The target was an Mss4-like protein from Marasmiineae.

Target sequence: MPHKGSCLCGETTIELESTHADQIVCHCTDCRQTSGSAFSTNVLAPKKGVTIKGPVKEYKITAASGNTVTRVFCSNCGSAISHLAAPFGDAQAIQTGNFADFAKIPINTELFVKDRWSGLTPIAHAAQVQAMP

Starting nanobody sequence: QVQLQESGGGLVQPGGSLRLSCAASGFTFSEYYMYWVRQAPEKGLEWVSTIGDDGSSAWYKDSVKGRFTVSRDNAKNTLYLQMNSLKPEDAAQYYCARDPKPKVPIFDDAYRGQGTQVTVSS

Folding the sequences together gives this model.
Amino acid sequence: MPHKGSCLCGETTIELESTHADQIVCHCTDCRQTSGSAFSTNVLAPKKGVTIKGPVKEYKITAASGNTVTRVFCSNCGSAISHLAAPFGDAQAIQTGNFADFAKIPINTELFVKDRWSGLTPIAHAAQVQAMP
Amino acid sequence: QVQLQESGGGLVQPGGSLRLSCAASGFTFSEYYMYWVRQAPEKGLEWVSTIGDDGSSAWYKDSVKGRFTVSRDNAKNTLYLQMNSLKPEDAAQYYCARDPKPKVPIFDDAYRGQGTQVTVSS
């Protein structure tokens, strides 16, 4: 079941060919700052199953591990689209906030749980993981 | 229960070679991406290599590309790292690690073994 999403202004569109039955919360500081929120919501999708069309820009940052993380966002409205790094192999993290249908898809994993804001509680039945920086 | 056991470390001179092995049990090995990570004294954990679940694709930290080769034998539930042209900066405790999610990784080393020491003396 493909997923279709778009940025706030509608000029950048994202299509996922893979079926995704769950999604991931990331509490890390970079995800908070790029989303403007307490966390980001993501799916990891193989690059060949992802189509991103429209105006985008990239921002590269070096993680504590030394790996370059590339953040992709709409160049017109700033909506966060995806991020990727070599450790992900041929996959990228797609920001699910741009997809209306992900509102009904459960979160099965929370990452960087040491960074979760104190006003949030763990999501029931989601794995609680401190992923690599 | 997931078990990972690394072996093959040792002392080697700069320019030398080592082959690390990781024996896996307690899960369906062929369903998971696997990683090699390392930790030098007083440093954080560092990603070295990723290999896809069927072994056909591999990715490397830039500083080891061309010198290290990751491989796997899904019939033997074993992951390997061939390390050639070793440098002093490669000295570290090496761990194999399994992603918590099958097929499409989240890049997390929640399941790793005890590690094997690689020492490179000049």

All structures and outcomes described here were predicted by computation, and none was measured in a laboratory.

## Trial 1: positions 106 and 107

Binding was modelled for isoleucine 106 to leucine with phenylalanine 107 to valine, which together weakened it. In the nanobody's CDR3 loop, Ile106 had rested against target Ile24, and Phe107 against target Pro87, Phe88 and Met132. The variant could not be placed reliably, so its contacts offered no explanation. The starting sequence remained the working design.

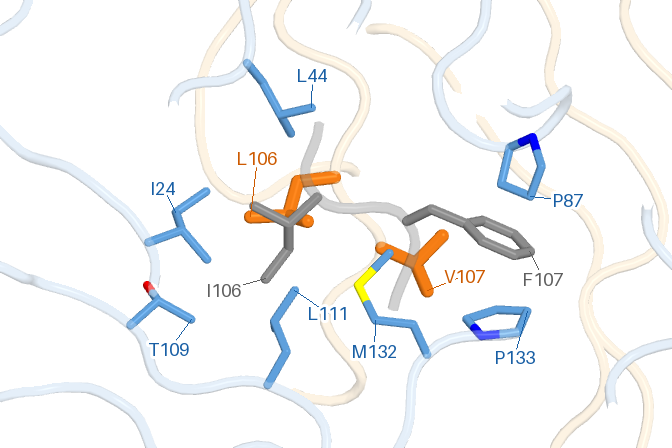
Isoleucine 106 to leucine and phenylalanine 107 to valine, with old side chains gray, new ones orange and target residues, including Ile24, Pro87 and Met132, blue. Each close-up shows one of several predicted models, with close polar atoms joined by dashes; the text follows the consensus of the predictions, so the two can differ.

## Trial 2: positions 100 and 109

The predicted outcome of proline 100 to isoleucine with aspartate 109 to leucine was an improvement. Asp109 had lain against target Met132, whereas neither new CDR3 residue made a stable contact. Binder Pro105, however, now met target Ala91, suggesting that the loop had settled differently. Both swaps were kept, their separate effects unknown.

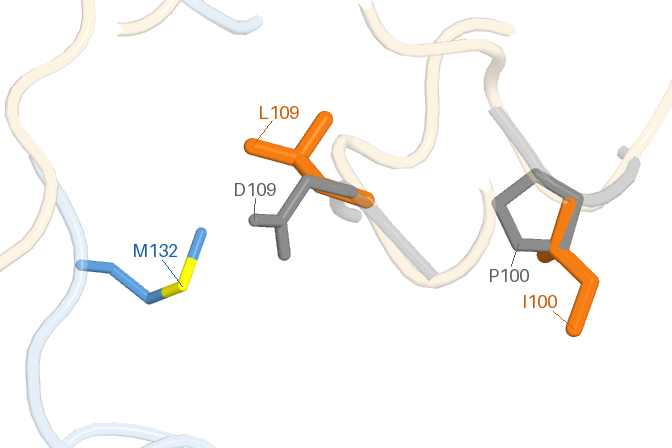
Proline 100 to isoleucine and aspartate 109 to leucine, with target Met132 and the old binder overlaid on the new pose.

## Trial 3: position 35

With tyrosine 35 to arginine in place, predicted engagement was worse than for the working design. In CDR1, Tyr35 had only grazed target Pro87. Arginine hydrogen-bonded to that residue's backbone, but binder Thr50 lost its own bond there, and binder Phe107 left target Pro133. The new bond may simply have displaced an existing one.

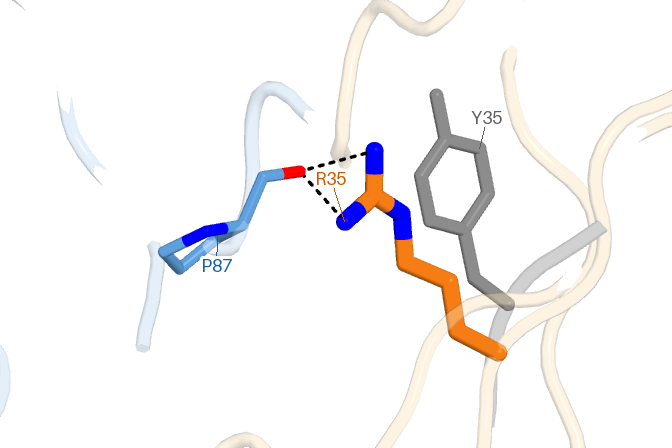
Tyrosine 35 to arginine, with target Pro87.

## Trial 4: position 104

Introduced into the working design, valine 104 to tyrosine left predicted binding about the same. This CDR3 valine had brushed target Leu44, while tyrosine reached target Pro46 and hydrogen-bonded to Ser18. The added contacts brought no evident advantage, and valine was retained.

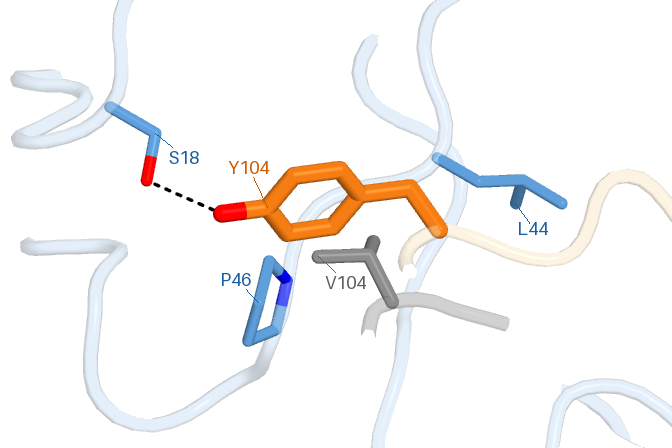
Valine 104 to tyrosine, with target Ser18, Leu44 and Pro46.

## Trial 5: position 52

The glycine 52 to arginine variant was predicted to bind more strongly than the working design. Glycine had made no lasting contact from CDR2, but arginine formed a salt bridge with target Asp90, already a partner of binder Tyr33 and Trp59. Pairing this carboxylate with a positive charge probably explained the gain, and the swap was carried forward.

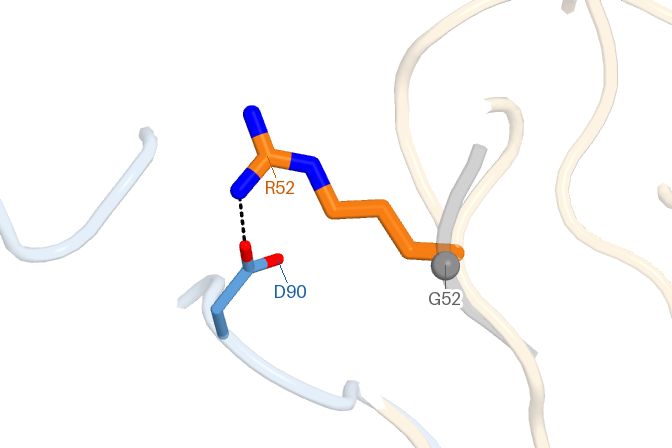
Glycine 52 to arginine, with target Asp90.

## Trial 6: positions 104 and 105

Binding was computed for valine 104 to threonine with proline 105 to glutamine, which hurt it severely. Val104 had contacted target Leu44; threonine did not, and binder Ile106 lost its hold there too. Pro105 had sat against target Phe88 and Ala91, whereas glutamine kept Phe88 and hydrogen-bonded to the target's Pro87 backbone. Polar side chains seemed poor substitutes for these nonpolar contacts, although neither swap was isolated.

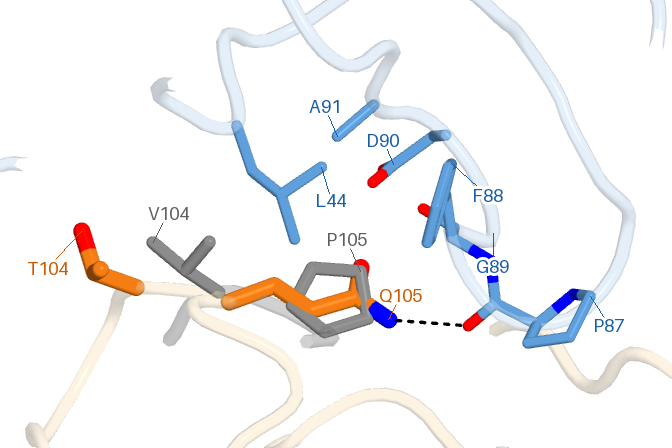
Valine 104 to threonine and proline 105 to glutamine, with target Leu44, Pro87, Phe88 and Ala91.

## Trial 7: positions 35 and 107

For tyrosine 35 to asparagine with phenylalanine 107 to isoleucine, the modelled outcome was a large loss. Asparagine gave up a faint contact with target Pro87. Phe107 had spanned target Pro87, Phe88, Met132 and Pro133, of which isoleucine reached only the last. Binder Leu45, Thr50 and Pro105 also lost contacts, though Ile106 gained target Leu111. The missing ring at 107 was a plausible cause, but position 35 may have contributed.

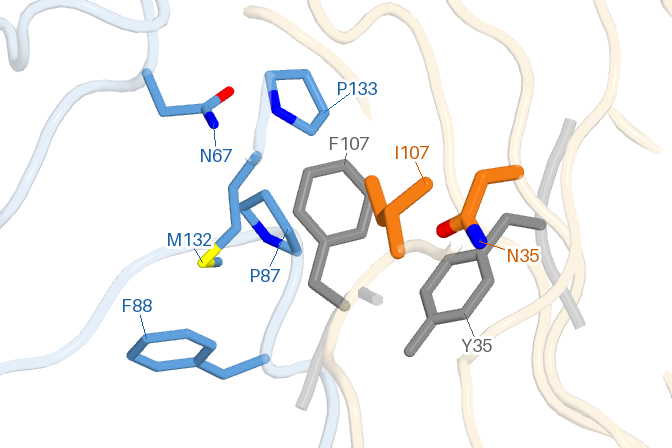
Tyrosine 35 to asparagine and phenylalanine 107 to isoleucine, with target Pro87, Phe88, Met132 and Pro133.

## Trial 8: position 108

With aspartate 108 to proline in place, the target was predicted to be better engaged. Aspartate had only skimmed target Val129, while proline nestled against both Val129 and Leu111, although binder Phe107 lost target Pro133. Removing a charge from beside these hydrophobic residues may have lowered the cost of excluding water. The swap entered the working design.

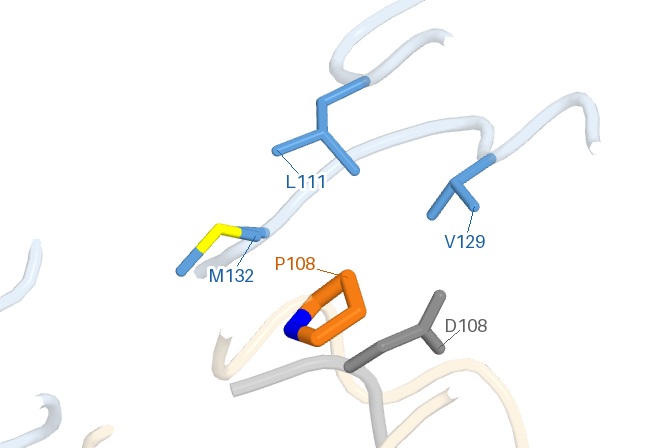
Aspartate 108 to proline, with target Leu111, Val129 and Met132.

## Trial 9: position 105

Built into the working design, proline 105 to arginine greatly loosened predicted binding. Arginine kept proline's contact with target Ala91 but not with Phe88. Binder Val104 also parted from target Leu44, and binder Pro108 from target Leu111. These wider losses suggested that the rigid proline had helped to shape CDR3.

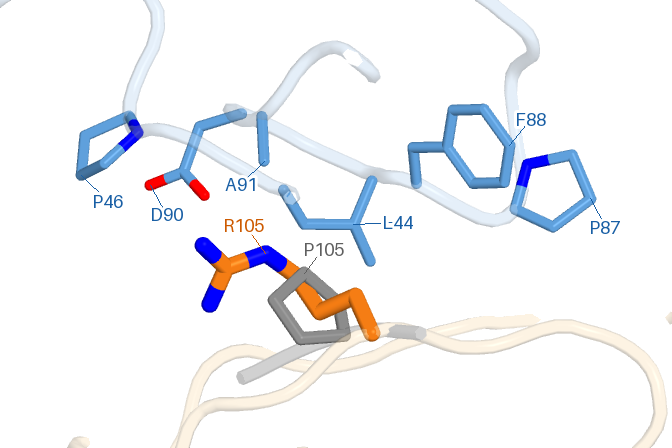
Proline 105 to arginine, with target Leu44, Phe88 and Ala91.

## Trial 10: position 107

The phenylalanine 107 to arginine variant was expected to bind less strongly than the working design. Arginine still lay against target Met132 but lost Pro87 and Phe88, and binder Pro108 withdrew from target Leu111. A flexible, charged chain apparently covered this nonpolar surface less well than an aromatic ring.

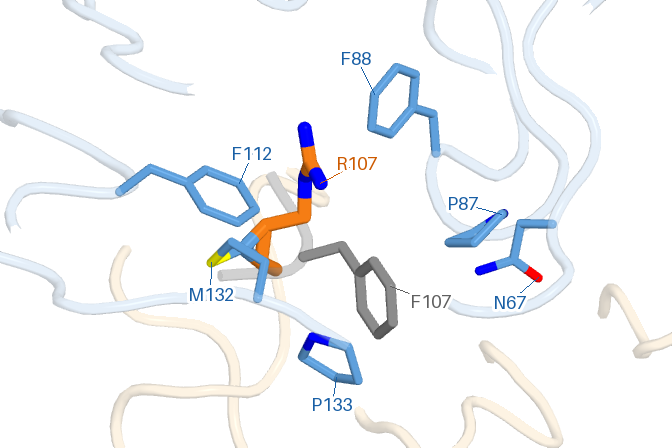
Phenylalanine 107 to arginine, with target Pro87, Phe88 and Met132.

## Trial 11: position 101

Binding was modelled for lysine 101 to serine, which reduced it. The CDR3 lysine had formed a salt bridge with Asp22 in a target loop. Serine, short and uncharged, found no stable partner, so the lost charge pair was the likely cause.

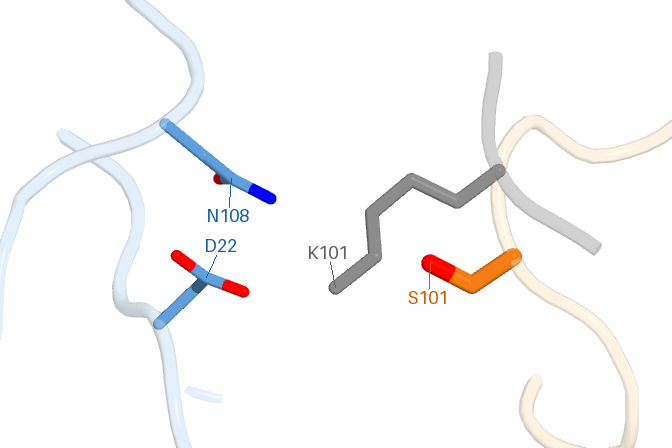
Lysine 101 to serine, with target Asp22 and Asn108.

## Trial 12: positions 101 and 104

The computed outcome of lysine 101 to asparagine with valine 104 to tyrosine was a loss. The salt bridge to target Asp22 disappeared, while tyrosine kept target Leu44 and added Pro46, and binder Lys61 hydrogen-bonded to the backbone of target Ser65. Since tyrosine alone had been neutral in an earlier design, removal of the lysine was the likelier explanation.

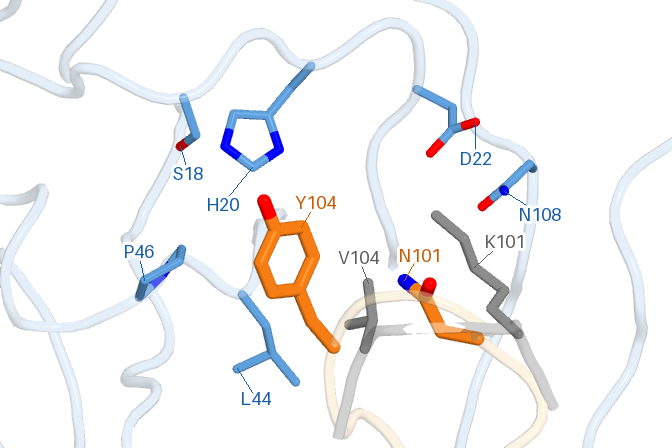
Lysine 101 to asparagine and valine 104 to tyrosine, with target Asp22, Leu44 and Pro46.

## Trial 13: positions 59 and 101

With tryptophan 59 to tyrosine and lysine 101 to threonine in place, predicted engagement was far worse. In CDR2, Trp59 had covered target Gly89 and Asp90, but the smaller ring reached only Gly89. Threonine exchanged the bridge to target Asp22 for a glancing contact with target Asn108. The two losses may have compounded each other.

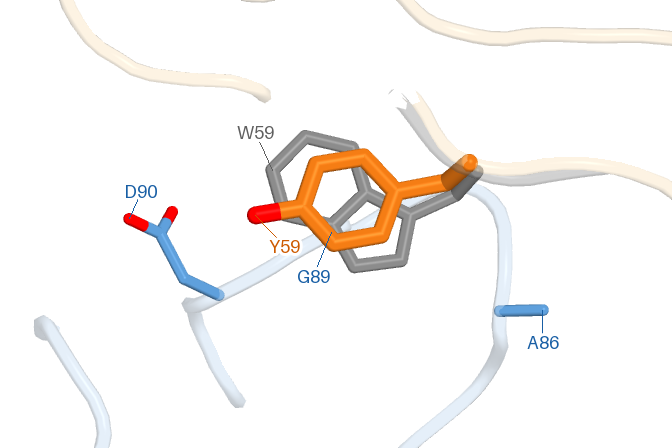
Tryptophan 59 to tyrosine, with target Ala86, Gly89 and Asp90.

## Trial 14: position 33

Introduced into the working design, tyrosine 33 to asparagine sharply weakened predicted binding. The CDR1 tyrosine had hydrogen-bonded to target Asp90, whereas asparagine made no persistent contact. Although its amide can donate such bonds, it was probably too short to reach.

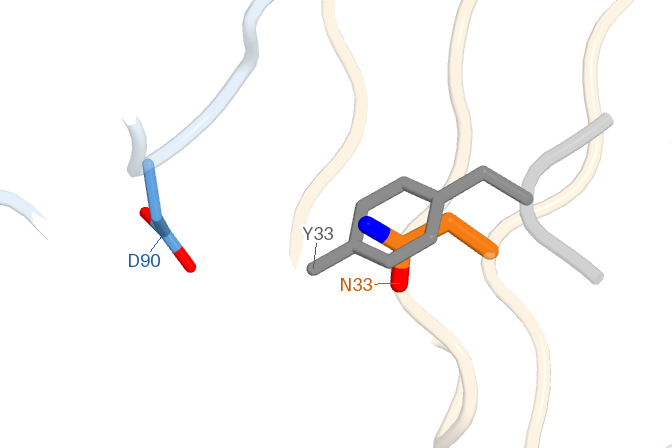
Tyrosine 33 to asparagine, with target Asp90.

## Trial 15: position 52

The arginine 52 to tyrosine variant was predicted to bind far less strongly than the working design. A hydrogen bond replaced the salt bridge with target Asp90, binder Tyr33 lost its bond to the same residue, and binder Pro105 left target Ala91. Besides lacking charge, the bulky ring may have disturbed its neighbours.

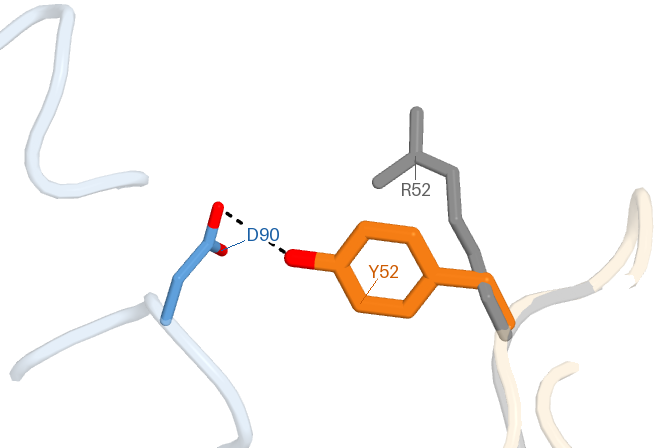
Arginine 52 to tyrosine, with target Asp90.

## Trial 16: position 108

Binding was computed for proline 108 to glycine, which improved it. Glycine only brushed target Leu111 and Val129, where proline had fitted closely, but binder Ile100 gained target Ala127. Both residues lacked the original aspartate's charge, and glycine's flexibility may also have let the loop settle more favorably. The swap was kept.

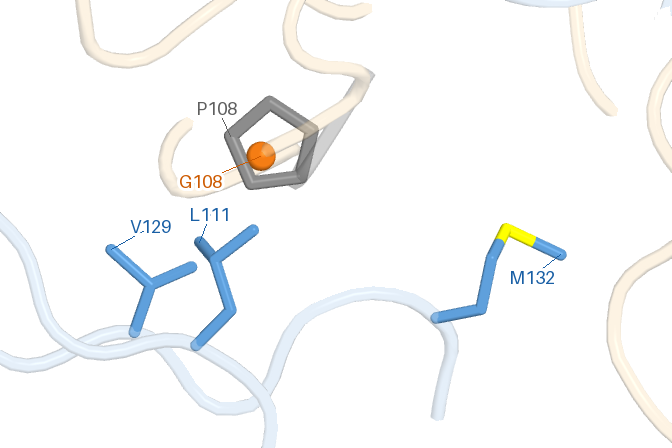
Proline 108 to glycine, with target Leu111, Val129 and Met132.

## Trial 17: positions 59 and 107

For tryptophan 59 to aspartate with phenylalanine 107 to methionine, the predicted outcome was a loss. Aspartate kept target Gly89 but lost Asp90, which it may have repelled, while methionine kept target Pro87 and Phe88 but lost Met132. Binder Val104 also left target Leu44. New contacts from binder Lys61 and Ile106, to target Ser65 and Thr109 respectively, apparently did not compensate. The effects of the two swaps could not be separated.

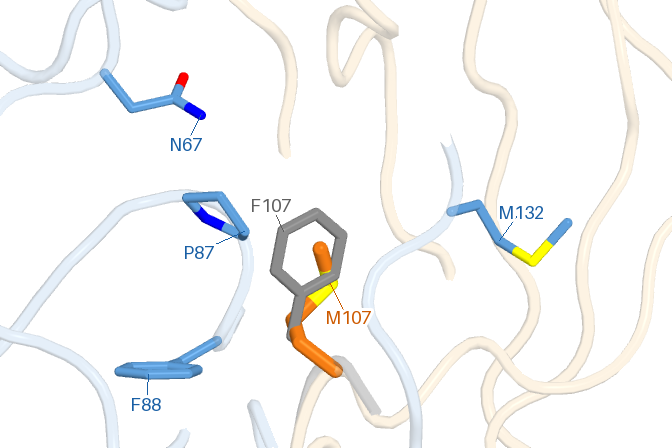
Phenylalanine 107 to methionine, with target Pro87, Phe88 and Met132.

## The final design and the target's preferences

The best design came from trial 16. It carried glycine 52 to arginine, proline 100 to isoleucine, aspartate 108 to glycine and aspartate 109 to leucine, and was predicted to bind far better than the start, through a confidently modelled interface.

Final sequence: QVQLQESGGGLVQPGGSLRLSCAASGFTFSEYYMYWVRQAPEKGLEWVSTIRDDGSSAWYKDSVKGRFTVSRDNAKNTLYLQMNSLKPEDAAQYYCARDIKPKVPIFGLAYRGQGTQVTVSS

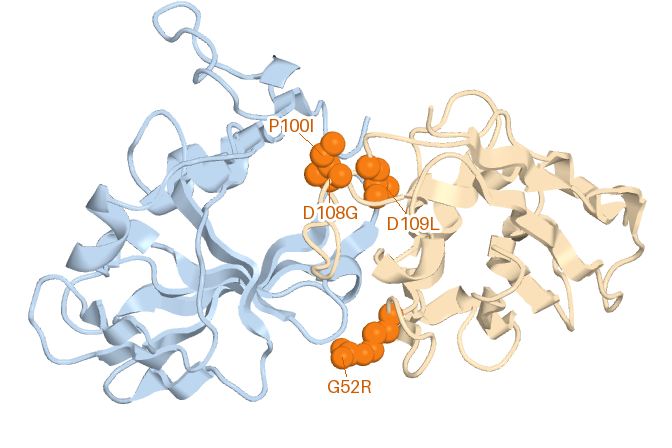
The final complex, with the target pale blue, the binder pale orange and side chains that differ from the start as orange spheres.

The predictions favored a binder that enclosed the target's Ala86 to Ala91 segment. Target Asp90 was best served by a positive charge from Arg52, a far-reaching hydrogen-bond donor in Tyr33 and the broad ring of Trp59. Binder Trp47 and Thr50, never varied, met target Pro87, and tyrosine remained preferred nearby at binder position 35. Separately, binder Lys101 supplied the charge to pair with target Asp22.

Elsewhere in CDR3, the predictions favored nonpolar side chains: an aromatic Phe107 across target Pro87, Phe88 and Met132, a rigid Pro105 against target Phe88 and Ala91, Val104 and Ile106 at target Leu44, and Ile100 beside target Ala127 and Val129. Position 104 tolerated tyrosine, and position 108 did best with glycine. The predictions disfavored aspartate at 108, polar or charged replacements at 105 and 107, short neutral residues at 33 and 101, and new hydrogen bonds gained at the expense of established contacts.